The target was the divalent-cation tolerance protein CutA.

Target sequence: MMHVLLTTVDDRRKAEELARRVVEEGLAACVTVIPGATSFYRWRGKMERAGELVLLMKTLRPRKLMERLKEIHPYEVPELLVLRVGASREYLRWAEEETG

Starting antibody Fv, with heavy (HC) and light (LC) chains each numbered sequentially: VH: QVQLVQSGAEVKKPGASVKVSCKASGYSFTYHYTHWVRQAPGQGLEWMGWIDPYDGTANFAQIFQGRVTLTRDTSISTAYMDLNRLKSDDTAVYYCARNDVSGPRGSKNGMHVWGAGTTVTVSS VL: DIQMTQSPSSLSASVGDRVTITCQASQDVFFRLNWYQQQPGKAPKLLIYDAKQLQTGVPSRFSGSGSGTDFTFTISSLQPEDIGTYYCQQRSSPPTFGGGTKLEIK

All structures and binding effects described here were computed, and none was measured.

## Candidate 1

HC p.Ser102Phe was predicted to bind worse than the starting design, which remained the running best, the parent and benchmark for each candidate. In CDR-H3, the serine had only grazed target Trp43, whereas phenylalanine packed against it. However, HC Pro104 and HC Lys108 lost backbone hydrogen bonds to target Glu76, suggesting that the ring displaced the loop.

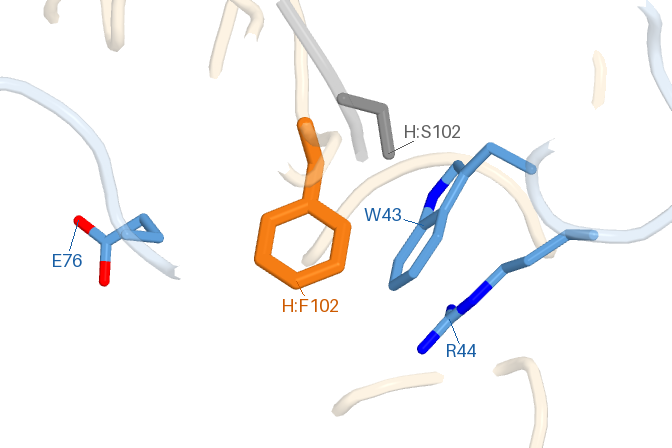
HC p.Ser102Phe near target Trp43, Arg44 and Glu76, with the old side chain gray, the new one orange and target residues blue. The close-ups each come from a single predicted structure, whose polar contacts are dashed; only those that persist from model to model count as bonds in the text.

## Candidate 2

Together, HC p.Tyr33Asp, HC p.Gly106Arg and LC p.Asp50Gly were predicted to impair binding severely. HC Arg106 gained a salt bridge to target Glu48, but HC Asp33 brought negative charge near target Glu76, and LC Gly50 gave up a salt bridge to target Lys14. Either electrostatic penalty could have outweighed the gain.

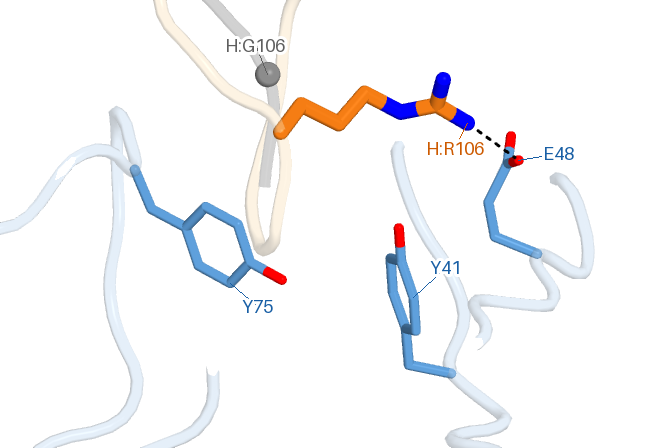
HC p.Gly106Arg with target Tyr41, Glu48 and Tyr75.

## Candidate 3

The combination of HC p.Tyr54Trp, HC p.Gly103Ala and HC p.Arg105Leu was predicted to bind far worse. HC Trp54 still lay against target Arg44, and HC Ala103 added packing on target Trp43. HC Arg105 had rested against target Tyr41 and Tyr75 while forming salt bridges with Glu52 and Glu79; leucine kept only the Tyr41 contact. Leaving those acids without their partner was a plausible cost.

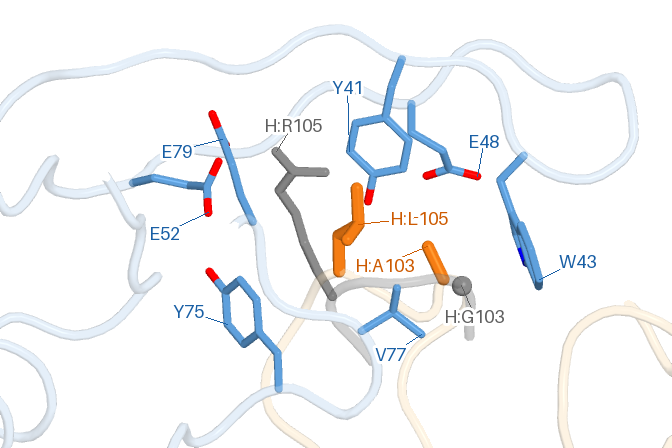
HC p.Arg105Leu and HC p.Gly103Ala amid target Tyr41, Trp43, Glu52, Tyr75 and Glu79.

## Candidate 4

HC p.Ser28Asn, HC p.Tyr31Glu and HC p.Arg105Leu were predicted to be very damaging as a set. HC position 28 stayed peripheral. HC Glu31 paired with target Lys46 but sat near the like-charged Glu48, to which the tyrosine had hydrogen-bonded. HC Leu105 touched both target tyrosines this time, yet again could not supply the salt bridges.

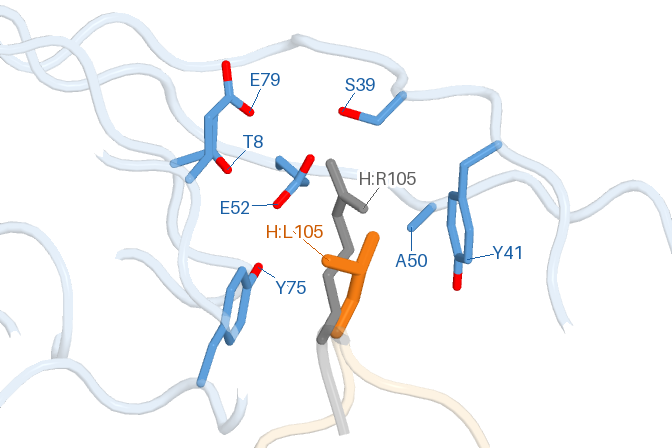
HC p.Arg105Leu with target Tyr41, Glu52, Tyr75 and Glu79.

## Candidate 5

With HC p.Tyr54His, LC p.Phe31Leu and LC p.Lys52Leu, the antibody was predicted to bind better, and all three were carried forward in the new running best. HC His54 preserved packing on target Arg44, as LC Leu31 did on the helical target residues Lys14 and Glu17. In CDR-L2, the lysine had scarcely reached target Arg13, whereas LC Leu52 packed against it and made a backbone hydrogen bond. Removing a positive charge beside that arginine may have helped, although no substitution was tested alone.

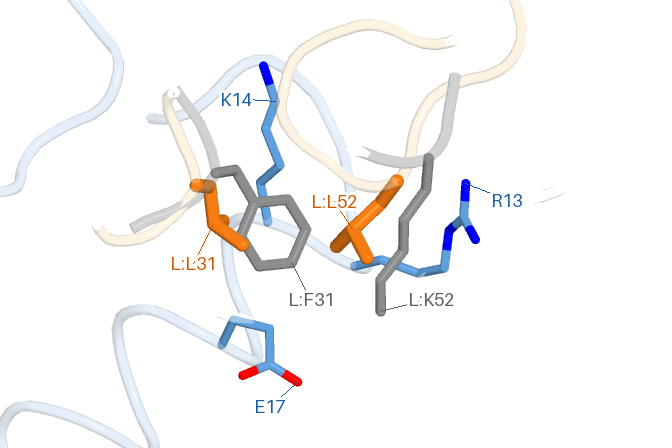
LC p.Phe31Leu and LC p.Lys52Leu beside target Arg13, Lys14 and Glu17.

## Candidate 6

HC p.His54Arg, LC p.Arg32Asn and LC p.Leu52Asp were jointly predicted to impair binding. LC Asp52 formed a salt bridge with target Arg13, and LC Asn32 shifted a hydrogen bond from the backbone of target His73 to that of Ile72. HC Arg54, however, faced target Arg44, a possible source of repulsion.

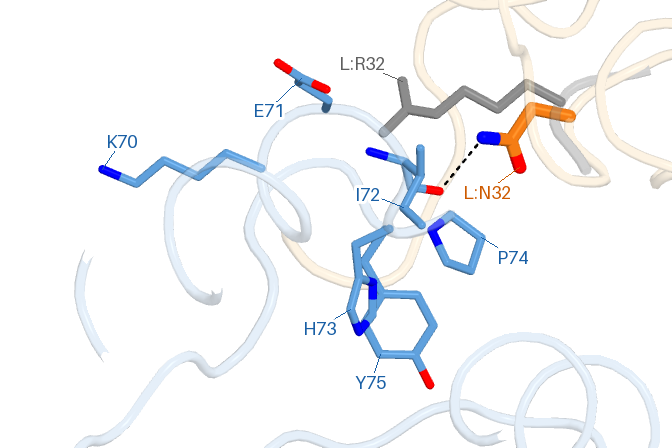
LC p.Arg32Asn with target Glu71, Ile72, His73 and Pro74.

## Candidate 7

On its own, HC p.Tyr33Glu was predicted to bind worse. The tyrosine had hardly touched target Arg44, and glutamate found no stable partner. HC Pro104 and HC Gly106 both lost backbone bonds to target Glu76. As with the earlier aspartate, an acid here may have unsettled the neighbouring CDR-H3.

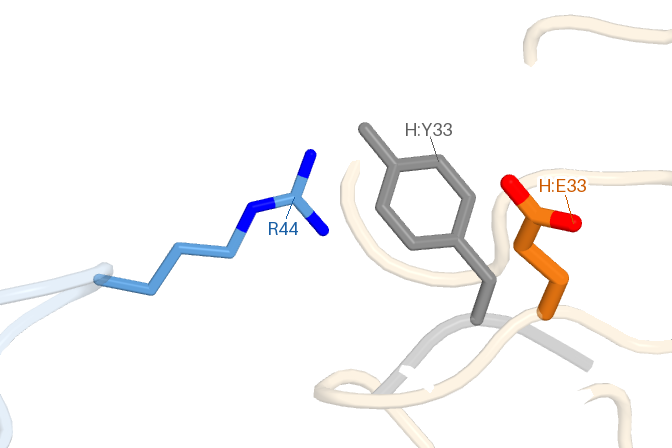
HC p.Tyr33Glu near target Arg44.

## Candidate 8

HC p.Tyr31Asn was predicted to be tolerated, with no clear change, and was not adopted. This CDR-H1 tyrosine had packed against target Trp43, Arg44 and Lys46 and hydrogen-bonded to Glu48, while asparagine only brushed the surface. Those contacts apparently contributed less than their appearance suggested.

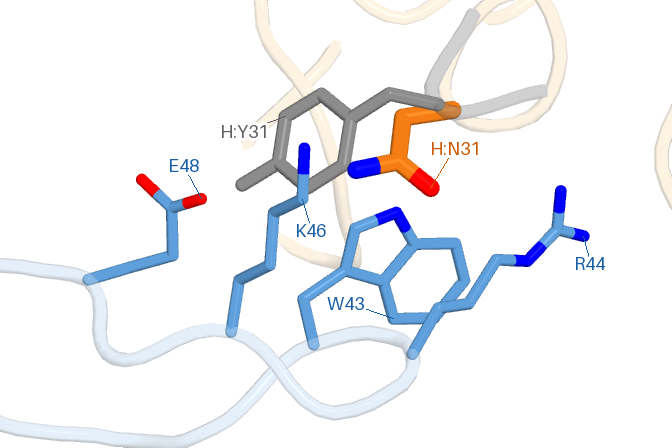
HC p.Tyr31Asn with target Trp43, Arg44, Lys46 and Glu48.

## Candidate 9

Combining HC p.His54Arg, HC p.Arg105His and LC p.Leu52Asp was predicted to be damaging. The repulsion at target Arg44 and the salt bridge to target Arg13 both recurred. HC His105 fitted against target Ser39 and Tyr41 and hydrogen-bonded to Glu52, but this mostly neutral side chain replaced neither salt bridge. CDR-H3 also lost backbone bonds to target Glu76 and Val77.

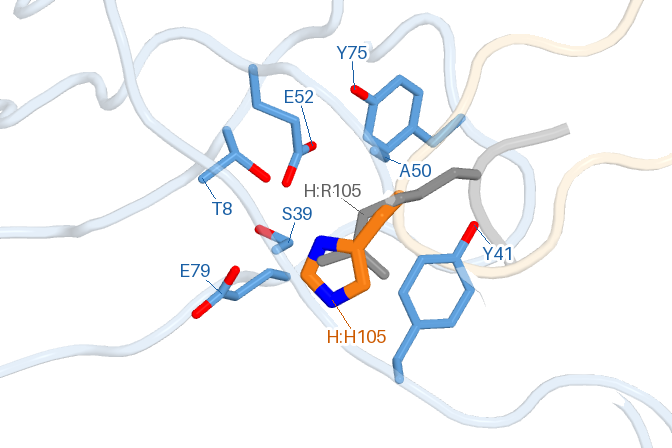
HC p.Arg105His among target Ser39, Tyr41, Glu52 and Glu79.

## Candidate 10

HC p.Arg105Val alone was predicted to impair binding. Valine packed against target Tyr41 and Glu52, but the salt bridges disappeared, as did the backbone bonds from HC Pro104 to target Glu76 and Val77. New hydrogen bonds elsewhere in the loop did not compensate. This substitution isolated the arginine's value, which probably came from both its reach and its charge.

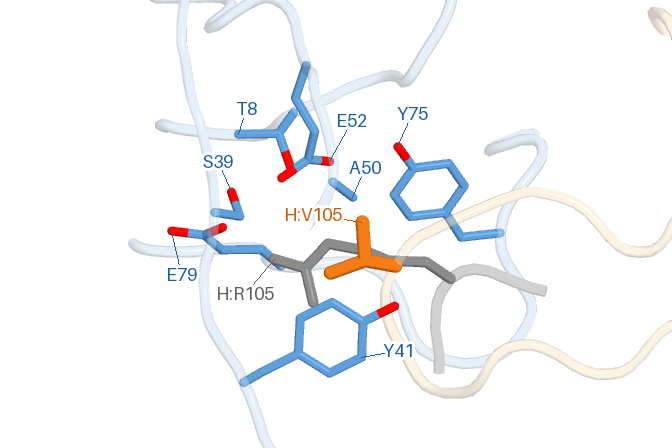
HC p.Arg105Val with target Tyr41, Glu52, Tyr75 and Glu79.

## Candidate 11

HC p.Thr30Asp was predicted to leave binding about the same, so the running best stood. Both residues hydrogen-bonded to target Arg44 through their backbone, which likely explained why the side chain mattered little.

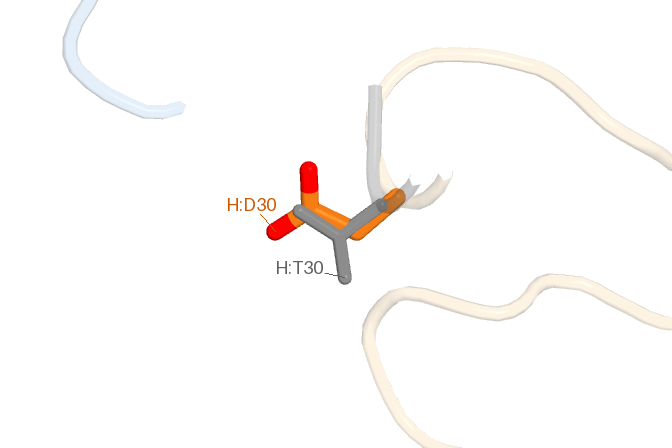
HC p.Thr30Asp, with no target residue close enough to be drawn.

## Candidate 12

The antibody carrying HC p.Gly103Asn was predicted to bind worse. Glycine had made little contact, while asparagine packed against target Tyr41 and Trp43 and hydrogen-bonded to the former. In exchange, HC Pro104 lost its packing on target Tyr41 and HC Gly106 its backbone bond to target Glu76. The loop probably needed glycine's small size or flexibility.

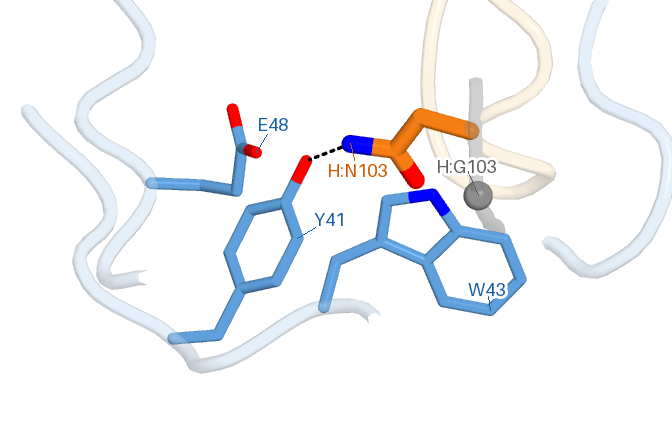
HC p.Gly103Asn beside target Tyr41, Trp43 and Glu48.

## Candidate 13

HC p.Tyr31Thr, HC p.Arg105His and LC p.Phe30Asn together were predicted to bind far worse. HC Thr31 made only glancing contact, and HC His105 again lacked the salt bridges. LC Phe30 had nestled among target Glu17, Leu18, Arg21 and Ile72. Asparagine hydrogen-bonded to the last two but abandoned Leu18, probably a poor trade on a partly hydrophobic patch.

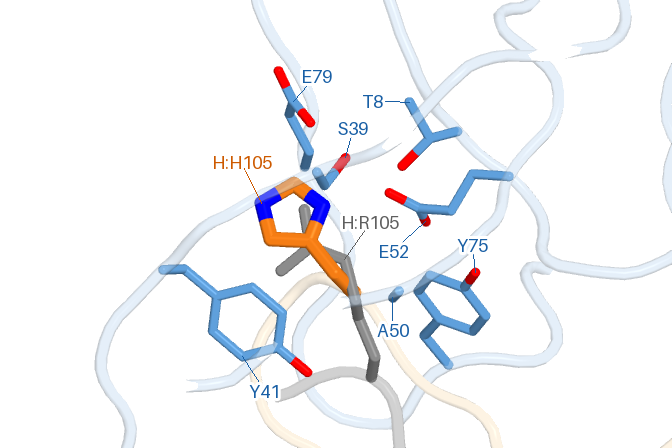
HC p.Arg105His near target Ser39, Tyr41, Glu52 and Glu79.

## Candidate 14

LC p.Phe30Trp was predicted to be severely damaging. Tryptophan retained all the phenylalanine's partners and added target Pro74, so the contacts did not explain the result. The larger ring may have fitted poorly between the target's helices.

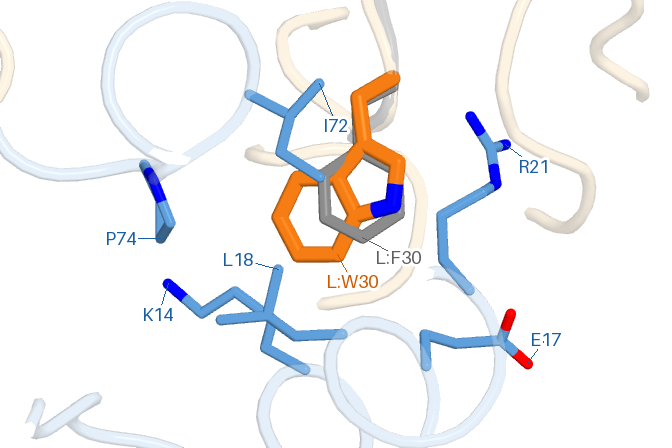
LC p.Phe30Trp with target Glu17, Leu18, Arg21, Ile72 and Pro74.

## Candidate 15

LC p.Leu31Met was predicted to improve binding and entered the running best. Like leucine, methionine packed against target Lys14 and Glu17. Nearby, framework residue LC Ser67 gained a hydrogen bond to target Glu17, and LC Phe30 exchanged target Arg21 for Pro74, while LC Leu52 lost its backbone bond to target Arg13. The flexible, unbranched side chain may have let the LC settle more favorably.

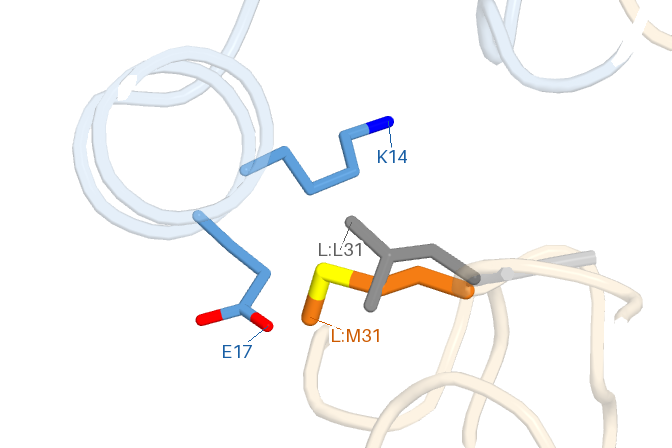
LC p.Leu31Met against target Lys14 and Glu17.

## Candidate 16

As a group, HC p.His54Glu, LC p.Asp28Gln and LC p.Arg32Met were predicted to impair binding greatly. HC Glu54 packed against target Arg44 without forming a salt bridge. LC Gln28 forfeited salt bridges to target Arg21 and Arg68. LC Met32 offered packing in place of hydrogen bonds to the backbone of target Glu71 and Ile72. Both polar losses were plausible causes.

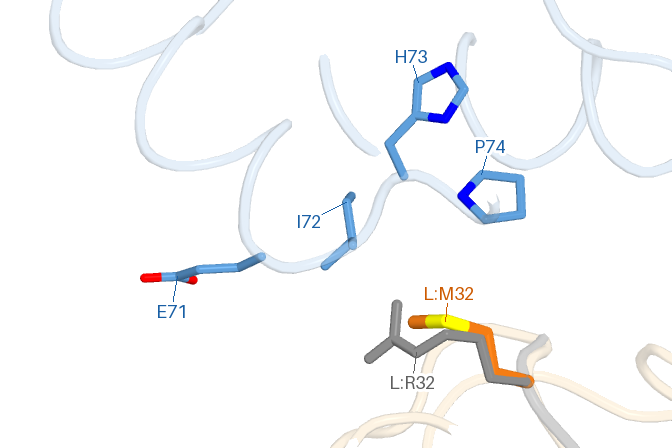
LC p.Arg32Met beside target Glu71, Ile72, His73 and Pro74.

## Candidate 17

HC p.Arg105His, LC p.Arg32Asn and LC p.Leu52Asp were collectively predicted to bind much worse. LC Asp52 again paired with target Arg13, but LC Asn32 kept only the bond to the backbone of target Ile72. HC His105 lost the salt bridges, and CDR-H3 shed backbone bonds to target Glu76 and Val77, probably adding to the damage.

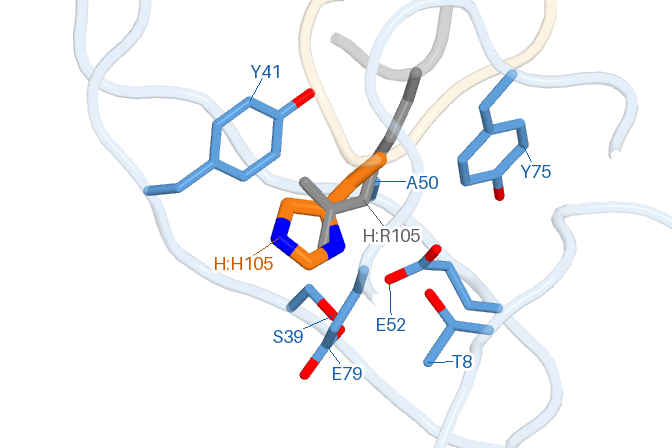
HC p.Arg105His with target Ser39, Tyr41, Glu52 and Tyr75.

## Candidate 18

LC p.Leu52Trp was predicted to bind worse. Tryptophan kept the packing on target Arg13 and reached Asp11, which LC Gln53 ceased to contact. LC Arg91 now lay near the like-charged target Lys14, and HC Gly106 lost its bond to target Glu76, hinting that the added bulk shifted the interface.

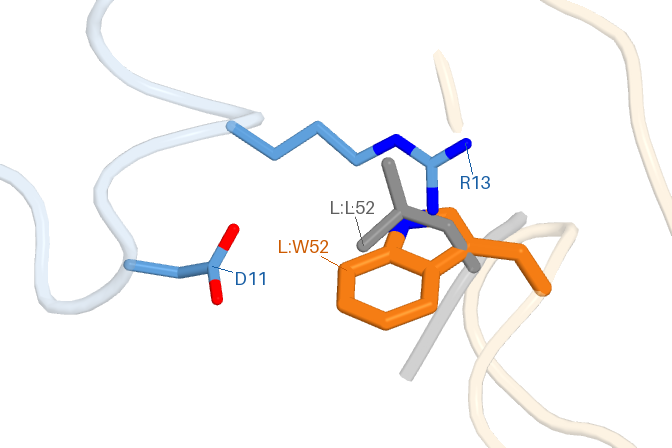
LC p.Leu52Trp with target Asp11 and Arg13.

## The overall best

Candidate 15 finished as the best design and was predicted to bind far better than the start, with a confidently modelled interface. It carried HC p.Tyr54His, LC p.Phe31Met and LC p.Lys52Leu.

Final sequence: VH: QVQLVQSGAEVKKPGASVKVSCKASGYSFTYHYTHWVRQAPGQGLEWMGWIDPHDGTANFAQIFQGRVTLTRDTSISTAYMDLNRLKSDDTAVYYCARNDVSGPRGSKNGMHVWGAGTTVTVSS VL: DIQMTQSPSSLSASVGDRVTITCQASQDVFMRLNWYQQQPGKAPKLLIYDALQLQTGVPSRFSGSGSGTDFTFTISSLQPEDIGTYYCQQRSSPPTFGGGTKLEIK

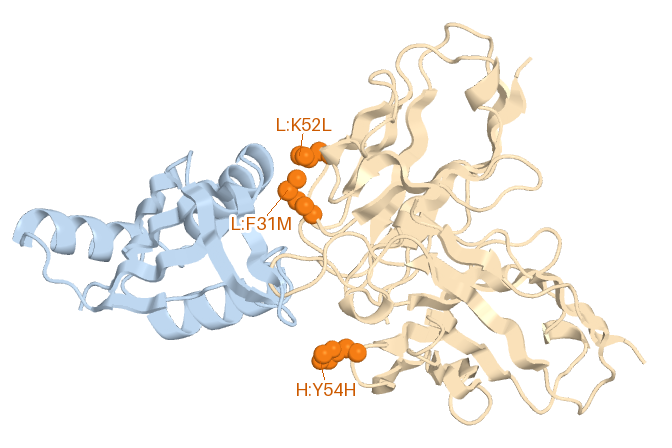
The whole final complex, with the target pale blue, the binder pale orange and side chains differing from the start as orange spheres.

The predictions favored a CDR-H3 with arginine at HC 105 to reach target Glu52 and Glu79, small residues at HC 102 and 103, and intact backbone bonds to target Glu76 and Val77. Against the target's helices, they favored moderately sized hydrophobic side chains: phenylalanine at LC 30, methionine at LC 31 and leucine at LC 52.

Evidence from combined substitutions more tentatively supported acids at LC 28 and 50 facing basic target residues, arginine at LC 32 bonding to the target backbone, and histidine at HC 54 beside target Arg44. HC 30 and 31 each tolerated a change. The predictions disfavored an acid at HC 33, tryptophan at LC 30 or 52, and new contacts gained at the expense of the CDR-H3 backbone bonds.